Client: The target is the ATP synthase epsilon chain from a Paracoccaceae bacterium.

Target sequence: MHFDLVSPEKSVASIEVDAVDLPGVEGDMTAMDGHLPMLTSLRPGFVKARVGGDETRYVVAGGFVEITADSVTVLADEVFPEEEFTTPVLDDLVSRLEETASTKEMQEKDKAEKRLGDAISLRSQISH

Starting minibinder: SEARHIFRLFLRVAERISPDDGEWIEEFKEQYREVMEEGDPDVDEKIFRLLRRMFERIKEVYREKLRAAQ

The two are predicted to dock like this:
Amino acid sequence: MHFDLVSPEKSVASIEVDAVDLPGVEGDMTAMDGHLPMLTSLRPGFVKARVGGDETRYVVAGGFVEITADSVTVLADEVFPEEEFTTPVLDDLVSRLEETASTKEMQEKDKAEKRLGDAISLRSQISH
Amino acid sequence: SEARHIFRLFLRVAERISPDDGEWIEEFKEQYREVMEEGDPDVDEKIFRLLRRMFERIKEVYREKLRAAQ
């Protein structure tokens, strides 16, 4: 199936894959050929594209995924190949999400704080 | 081009989330056409700013559709 991973500023992947693991807001999910059509939001997390026995990992700072029977398209607020997602990059993302949460109220603040929490939890996954 | 690829994907998603009301989508198509027809050396920067605005609009419409479905 065809996998596209883009942000408004760049296209990071446009390749054929066997499966994509996605950090859905309602839970982690996997897209494969024959998946029912679906559109859902993504939390900050890893997007993992699998080709054969190989896995390529990307970090998204939230976004959306459109899934069809033969395609997966991730529209991300921000996207990083795993090798570019270092501790300084994560710290900058967290700082910007903290600022956003501080400017929100009520339900919008709750959403911003959850997004921030999801981003903070990435620290344990990007290693040292 | 990379910008055209992103725009095509954004259009497809926008049309899926808003199948019955495409007027805002047509506005973005027109803006895209106008920037591409200018032929300016900074066309890529203009297109990326347009794509950021379009992405923010897609997110807004998607949230509205989710609320209406509940």

Consultant: All structures and outcomes here are computed predictions rather than measurements, and real binding may differ.

Client: What does Leu9Thr do in the binder's first helix?

Consultant: It is predicted to weaken binding greatly. Leu9 rests against the target's Asp4, Val6 and Thr73, which the shorter, more polar threonine only grazes. Binder Arg12 also loses its bonds to target Glu66 and Thr73, so leucine probably helps seat this stretch of helix. The starting design remains the baseline.

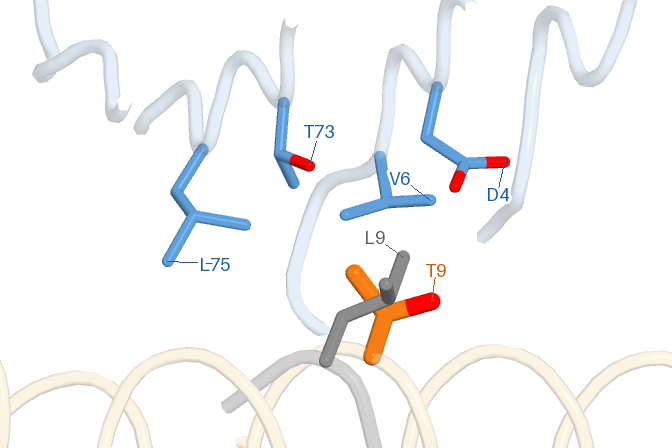
Leu9Thr, with the old side chain in gray, the new one in orange, and target Asp4, Val6, Thr73 and Leu75 in blue. Each close-up shows one of several predicted models, with close polar atoms joined by dashes; the text goes by what most predictions agree on, which may be fewer bonds.

Client: And Arg52Ser, in the third helix?

Consultant: Computed binding goes down. Arginine lies against target Pro8, forms a salt bridge with Glu9 and hydrogen-bonds to the backbone of Asp77. Serine seems too short for this, and only brushes Pro8.

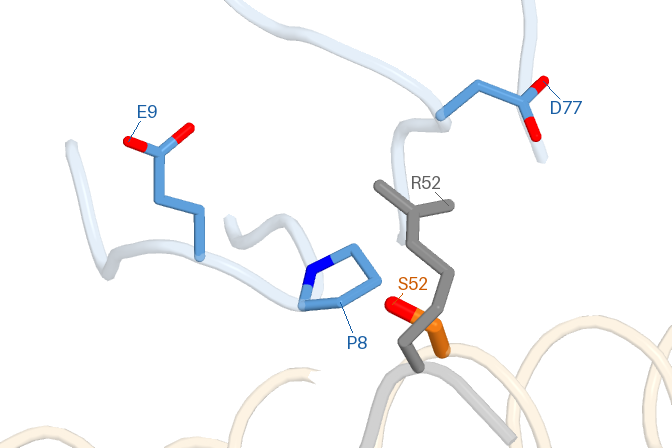
Arg52Ser beside target Pro8, Glu9 and Asp77.

Client: What about Phe10Leu in the first helix?

Consultant: This candidate is predicted to bind worse. The phenylalanine ring spans target Pro8 and Leu75, whereas leucine reaches only Leu75. Size and shape appear to matter here as well as hydrophobicity.

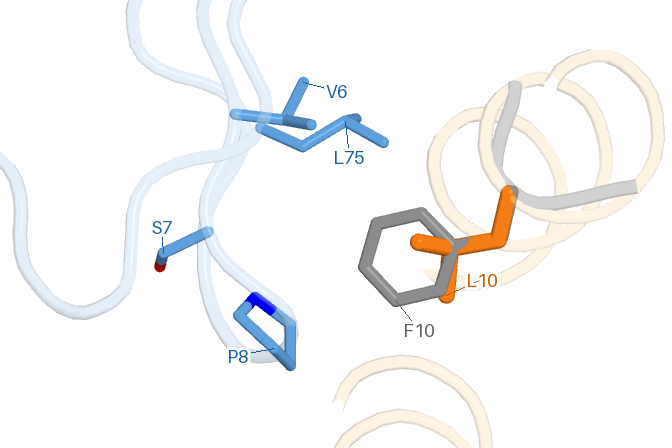
Phe10Leu with target Val6, Ser7, Pro8 and Leu75.

Client: How does Arg52His fare?

Consultant: It is predicted to be very harmful. The binder cannot be placed on the target with confidence, so I cannot say what becomes of arginine's contacts with target Pro8, Glu9 and Asp77.

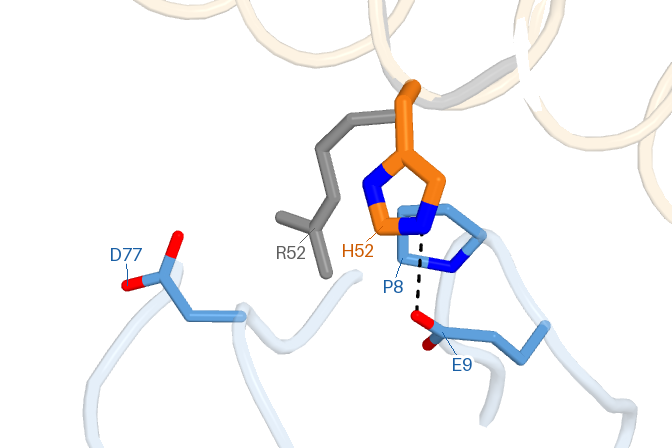
Arg52His with target Pro8, Glu9 and Asp77.

Client: What happens with Phe55Met in the third helix?

Consultant: Computed binding goes up sharply, and this becomes the baseline. Phenylalanine touches target Pro8, Leu75, Ala76 and Asp77, while methionine keeps just Leu75 and Ala76. Elsewhere, binder Phe10, Arg16 and Phe48 gain contact with target Val6, Leu39 and Pro8, respectively. The flexible side chain may let the helices settle more comfortably, even though binder Arg52 loses its polar bonds.

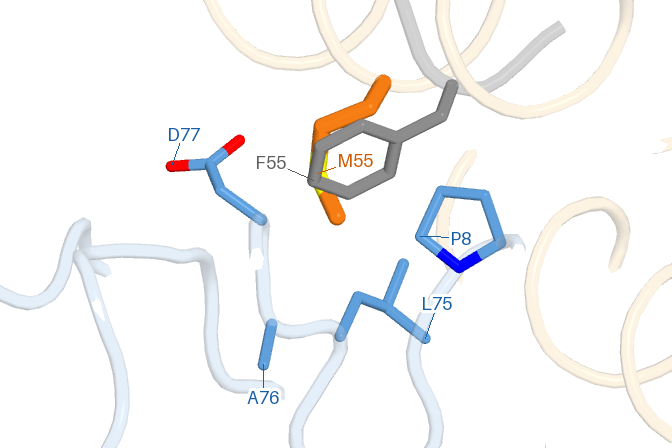
Phe55Met among target Pro8, Leu75, Ala76 and Asp77.

Client: With Met55 in place, what does Leu51Pro do?

Consultant: It is predicted to be harmless, but brings no gain and is not kept. Either residue sits against target Pro8. Proline usually strains a helix, and the contacts do not clearly explain why it is tolerated here.

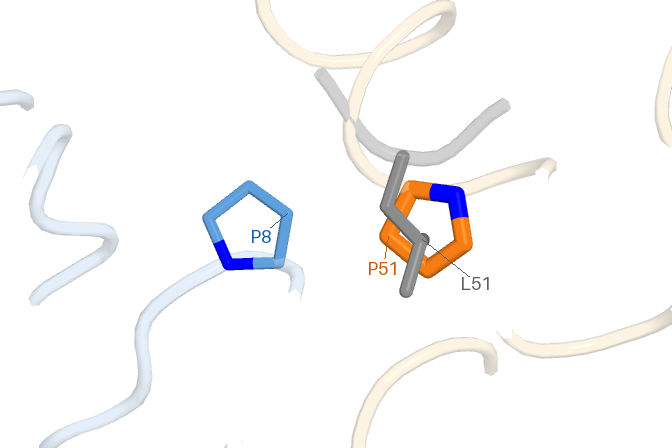
Leu51Pro next to target Pro8.

Client: And Lys59Gly, further along that helix?

Consultant: Computed binding stays about level, so the baseline stands. Lysine touches target Gly63 and pairs with Asp77, while glycine merely skims Phe64. That salt bridge looks dispensable, perhaps because binder Arg52 regains its hydrogen bond to the target's Asp77 backbone.

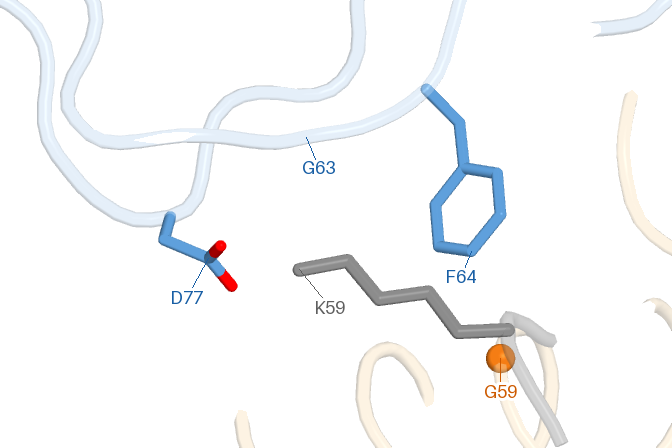
Lys59Gly near target Gly63, Phe64 and Asp77.

Client: What if Phe7Tyr, Phe48Arg and Met55Lys come together?

Consultant: They are predicted to impair binding. Binder position 7 has no lasting target contact either way. Arg48 swaps the ring's packing on target Pro8 for hydrogen bonds to the backbone of Pro8 and Glu9. Lys55 leaves target Leu75 and Ala76 for Pro8 and a salt bridge with Asp77. Trading nonpolar packing for charged groups may be costly, but no single replacement can be blamed.

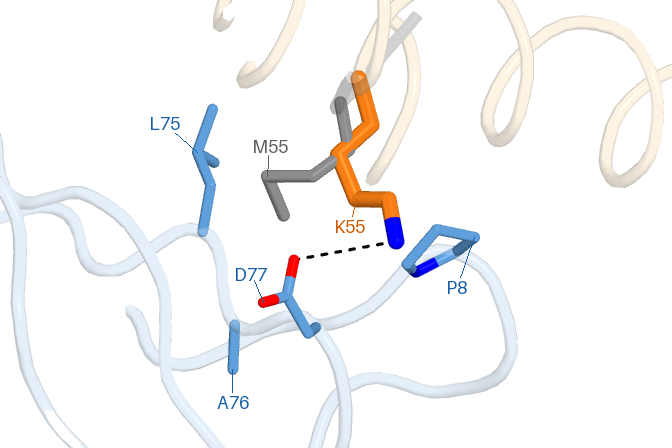
Met55Lys with target Pro8, Leu75, Ala76 and Asp77.

Client: How about Phe10Leu paired with Arg63Lys?

Consultant: The pair is predicted to bind far worse. Leu10 holds on to target Leu75 but loses Val6 and Pro8. Arg63 sits near the like charge of target Lys111, while Lys63 makes no consistent contact. The earlier Phe10Leu result points to the missing ring, though the baseline differs and Lys63 may contribute.

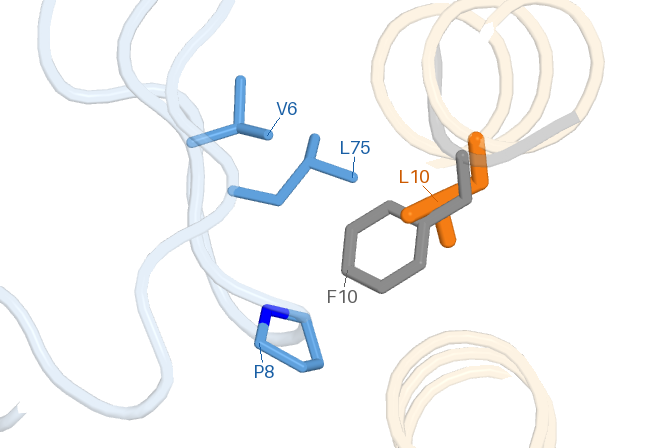
Phe10Leu beside target Val6, Pro8 and Leu75.

Client: What does His5Lys do in the first helix?

Consultant: Predicted binding is essentially unchanged, and the replacement is not kept. Histidine lightly touches target Asp4, Ser11 and Ser14. Lysine forms a salt bridge with Asp4 and a hydrogen bond with Ser14, but these may only repay the cost of taking polar groups away from water.

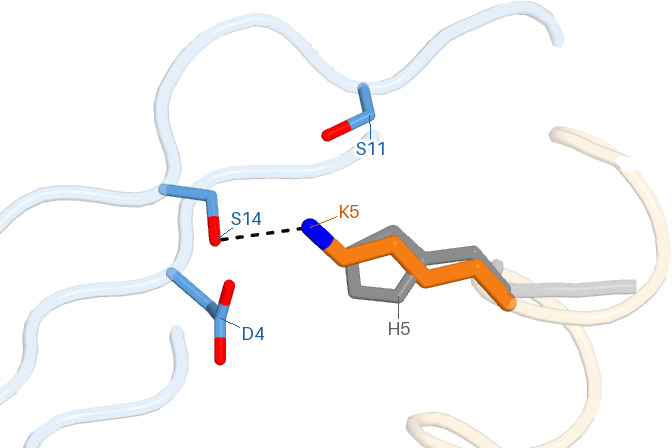
His5Lys near target Asp4, Ser11 and Ser14.

Client: And Arg12Gly with Ile17Gln and Ile58Val?

Consultant: This set is predicted to weaken binding. Gly12 gives up arginine's salt bridge with target Glu66 and hydrogen bond to Thr73. Gln17 keeps target Leu39 and bonds to Glu66, but neither it nor the smaller Val58 covers target Phe64 as the isoleucines do. Any of these losses could matter, as could glycine's tendency to loosen a helix.

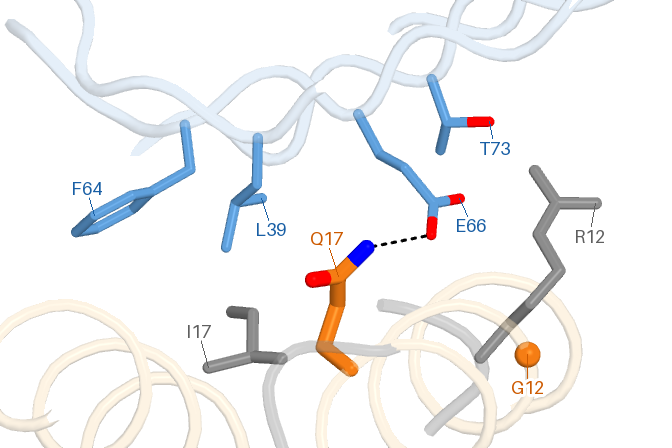
Ile17Gln and Arg12Gly with target Leu39, Phe64, Glu66 and Thr73.

Client: What comes of His5Phe plus Arg63Asp?

Consultant: Together they are predicted to improve binding, and both join Met55 in the baseline. Phe5 settles against target Ser11, which histidine hardly reaches. Asp63 turns a likely repulsion from target Lys111 into a salt bridge. Both are plausible contributors, and this candidate does not separate them.

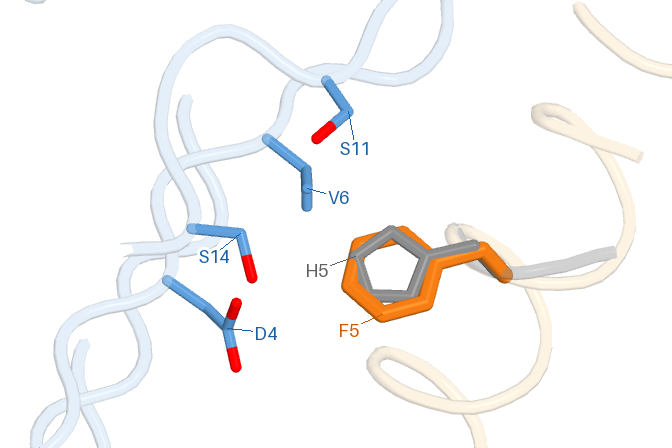
His5Phe with target Asp4, Val6, Ser11 and Ser14.

Client: How does Lys59His fare on that baseline?

Consultant: It is predicted to be neutral, so lysine stays. Histidine replaces the salt bridge to target Asp77 with a hydrogen bond and leans on Phe64. Losses elsewhere may offset this, including binder Tyr62's hydrogen bond to the backbone of target Leu39.

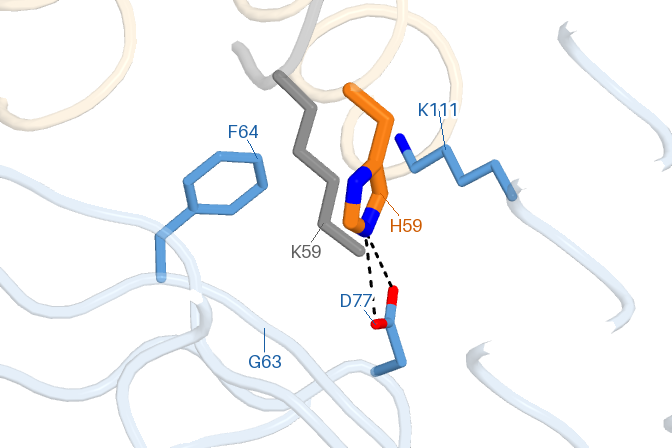
Lys59His near target Gly63, Phe64 and Asp77.

Client: Suppose Lys59His comes with Leu11Tyr and Ile58Met?

Consultant: That combination is predicted to strengthen binding, and all three are carried forward. His59 touches target Gly63 and Phe64 and hydrogen-bonds to Asp77. Met58 lies against target Phe64, as isoleucine does, and binder position 11 stays out of regular contact. Since His59 alone is neutral, the gain seems to need at least one of its companions, but the contacts do not reveal which.

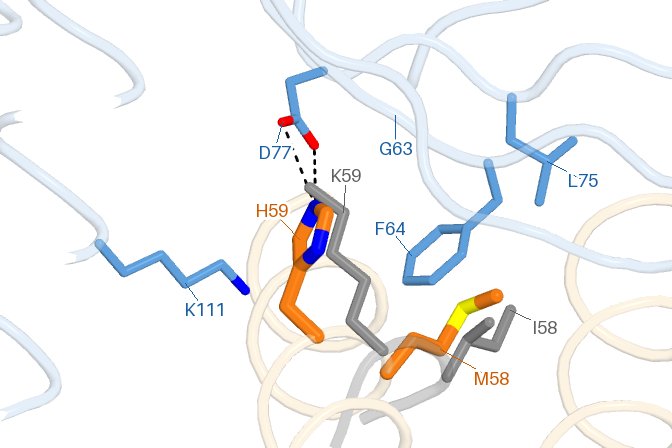
Lys59His and Ile58Met with target Gly63, Phe64, Leu75 and Asp77.

Client: What about Ile17Met in the first helix?

Consultant: Computed binding hardly moves, and isoleucine stays. Both side chains cover target Leu39 and Phe64, suggesting that this nonpolar patch accepts more than one shape.

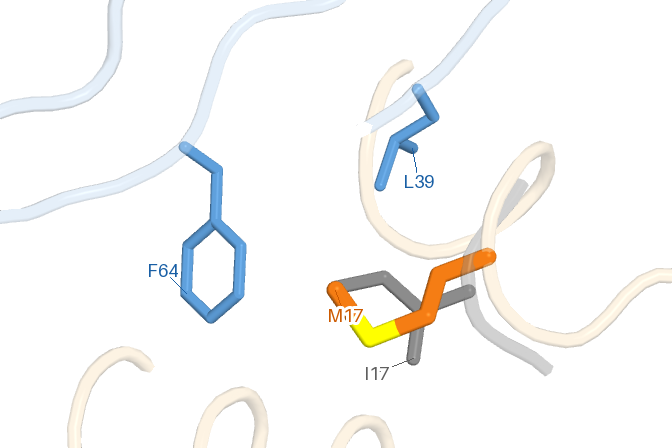
Ile17Met beside target Leu39 and Phe64.

Client: And Phe5Leu, Arg52Leu and Asp63Ala together?

Consultant: They are predicted to be harmless but no help, leaving the baseline as it is. Leu5 has only faint contact with target Ser11, and Ala63 loses the salt bridge to target Lys111. The earlier gain may therefore owe more to removing His5 or Arg63 than to those contacts. Leu52 rests on target Pro8 as arginine does, hinting that packing matters more than charge there, although opposing effects could be cancelling.

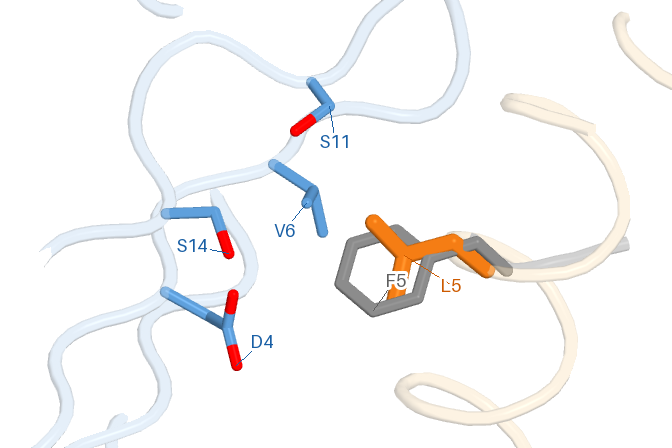
Phe5Leu with target Asp4, Val6, Ser11 and Ser14.

Client: Which design comes out best overall?

Consultant: The one carrying His5Phe, Leu11Tyr, Phe55Met, Ile58Met, Lys59His and Arg63Asp. It is predicted to bind far better than the starting design, and its interface is modelled with confidence.

Its sequence is: SEARFIFRLFYRVAERISPDDGEWIEEFKEQYREVMEEGDPDVDEKIFRLLRRMMERMHEVYDEKLRAAQ

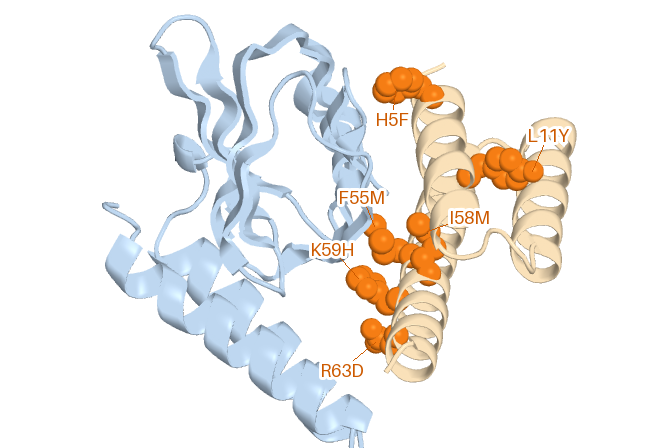
The final complex, with the target in pale blue, the binder in pale orange and side chains that differ from the start as orange spheres.

Client: So what does this target want from a binder?

Consultant: The predictions favor nonpolar packing from the first and third helices across target Val6, Pro8, Leu39, Phe64 and Leu75. The clearest preferences on the binder are leucine at 9, an aromatic ring at 10 and flexible methionine at 55. Position 52 seems to need a side chain that packs well on target Pro8: arginine, or possibly leucine.

With less certainty, they favor isoleucine or methionine at 17 and 58 against target Phe64, Arg12 facing target Glu66, and no positive charge at 63 beside target Lys111. Binder Ile6, Val13 and Tyr62 also line the interface, but no candidate varies them. Positions 5, 51 and 59 are more forgiving.

The predictions argue against shrinking binder residues 9 or 10, placing serine or histidine at 52, and making 48 and 55 positively charged together. An added salt bridge is not enough to ensure better predicted binding, so preserving the nonpolar fit comes first.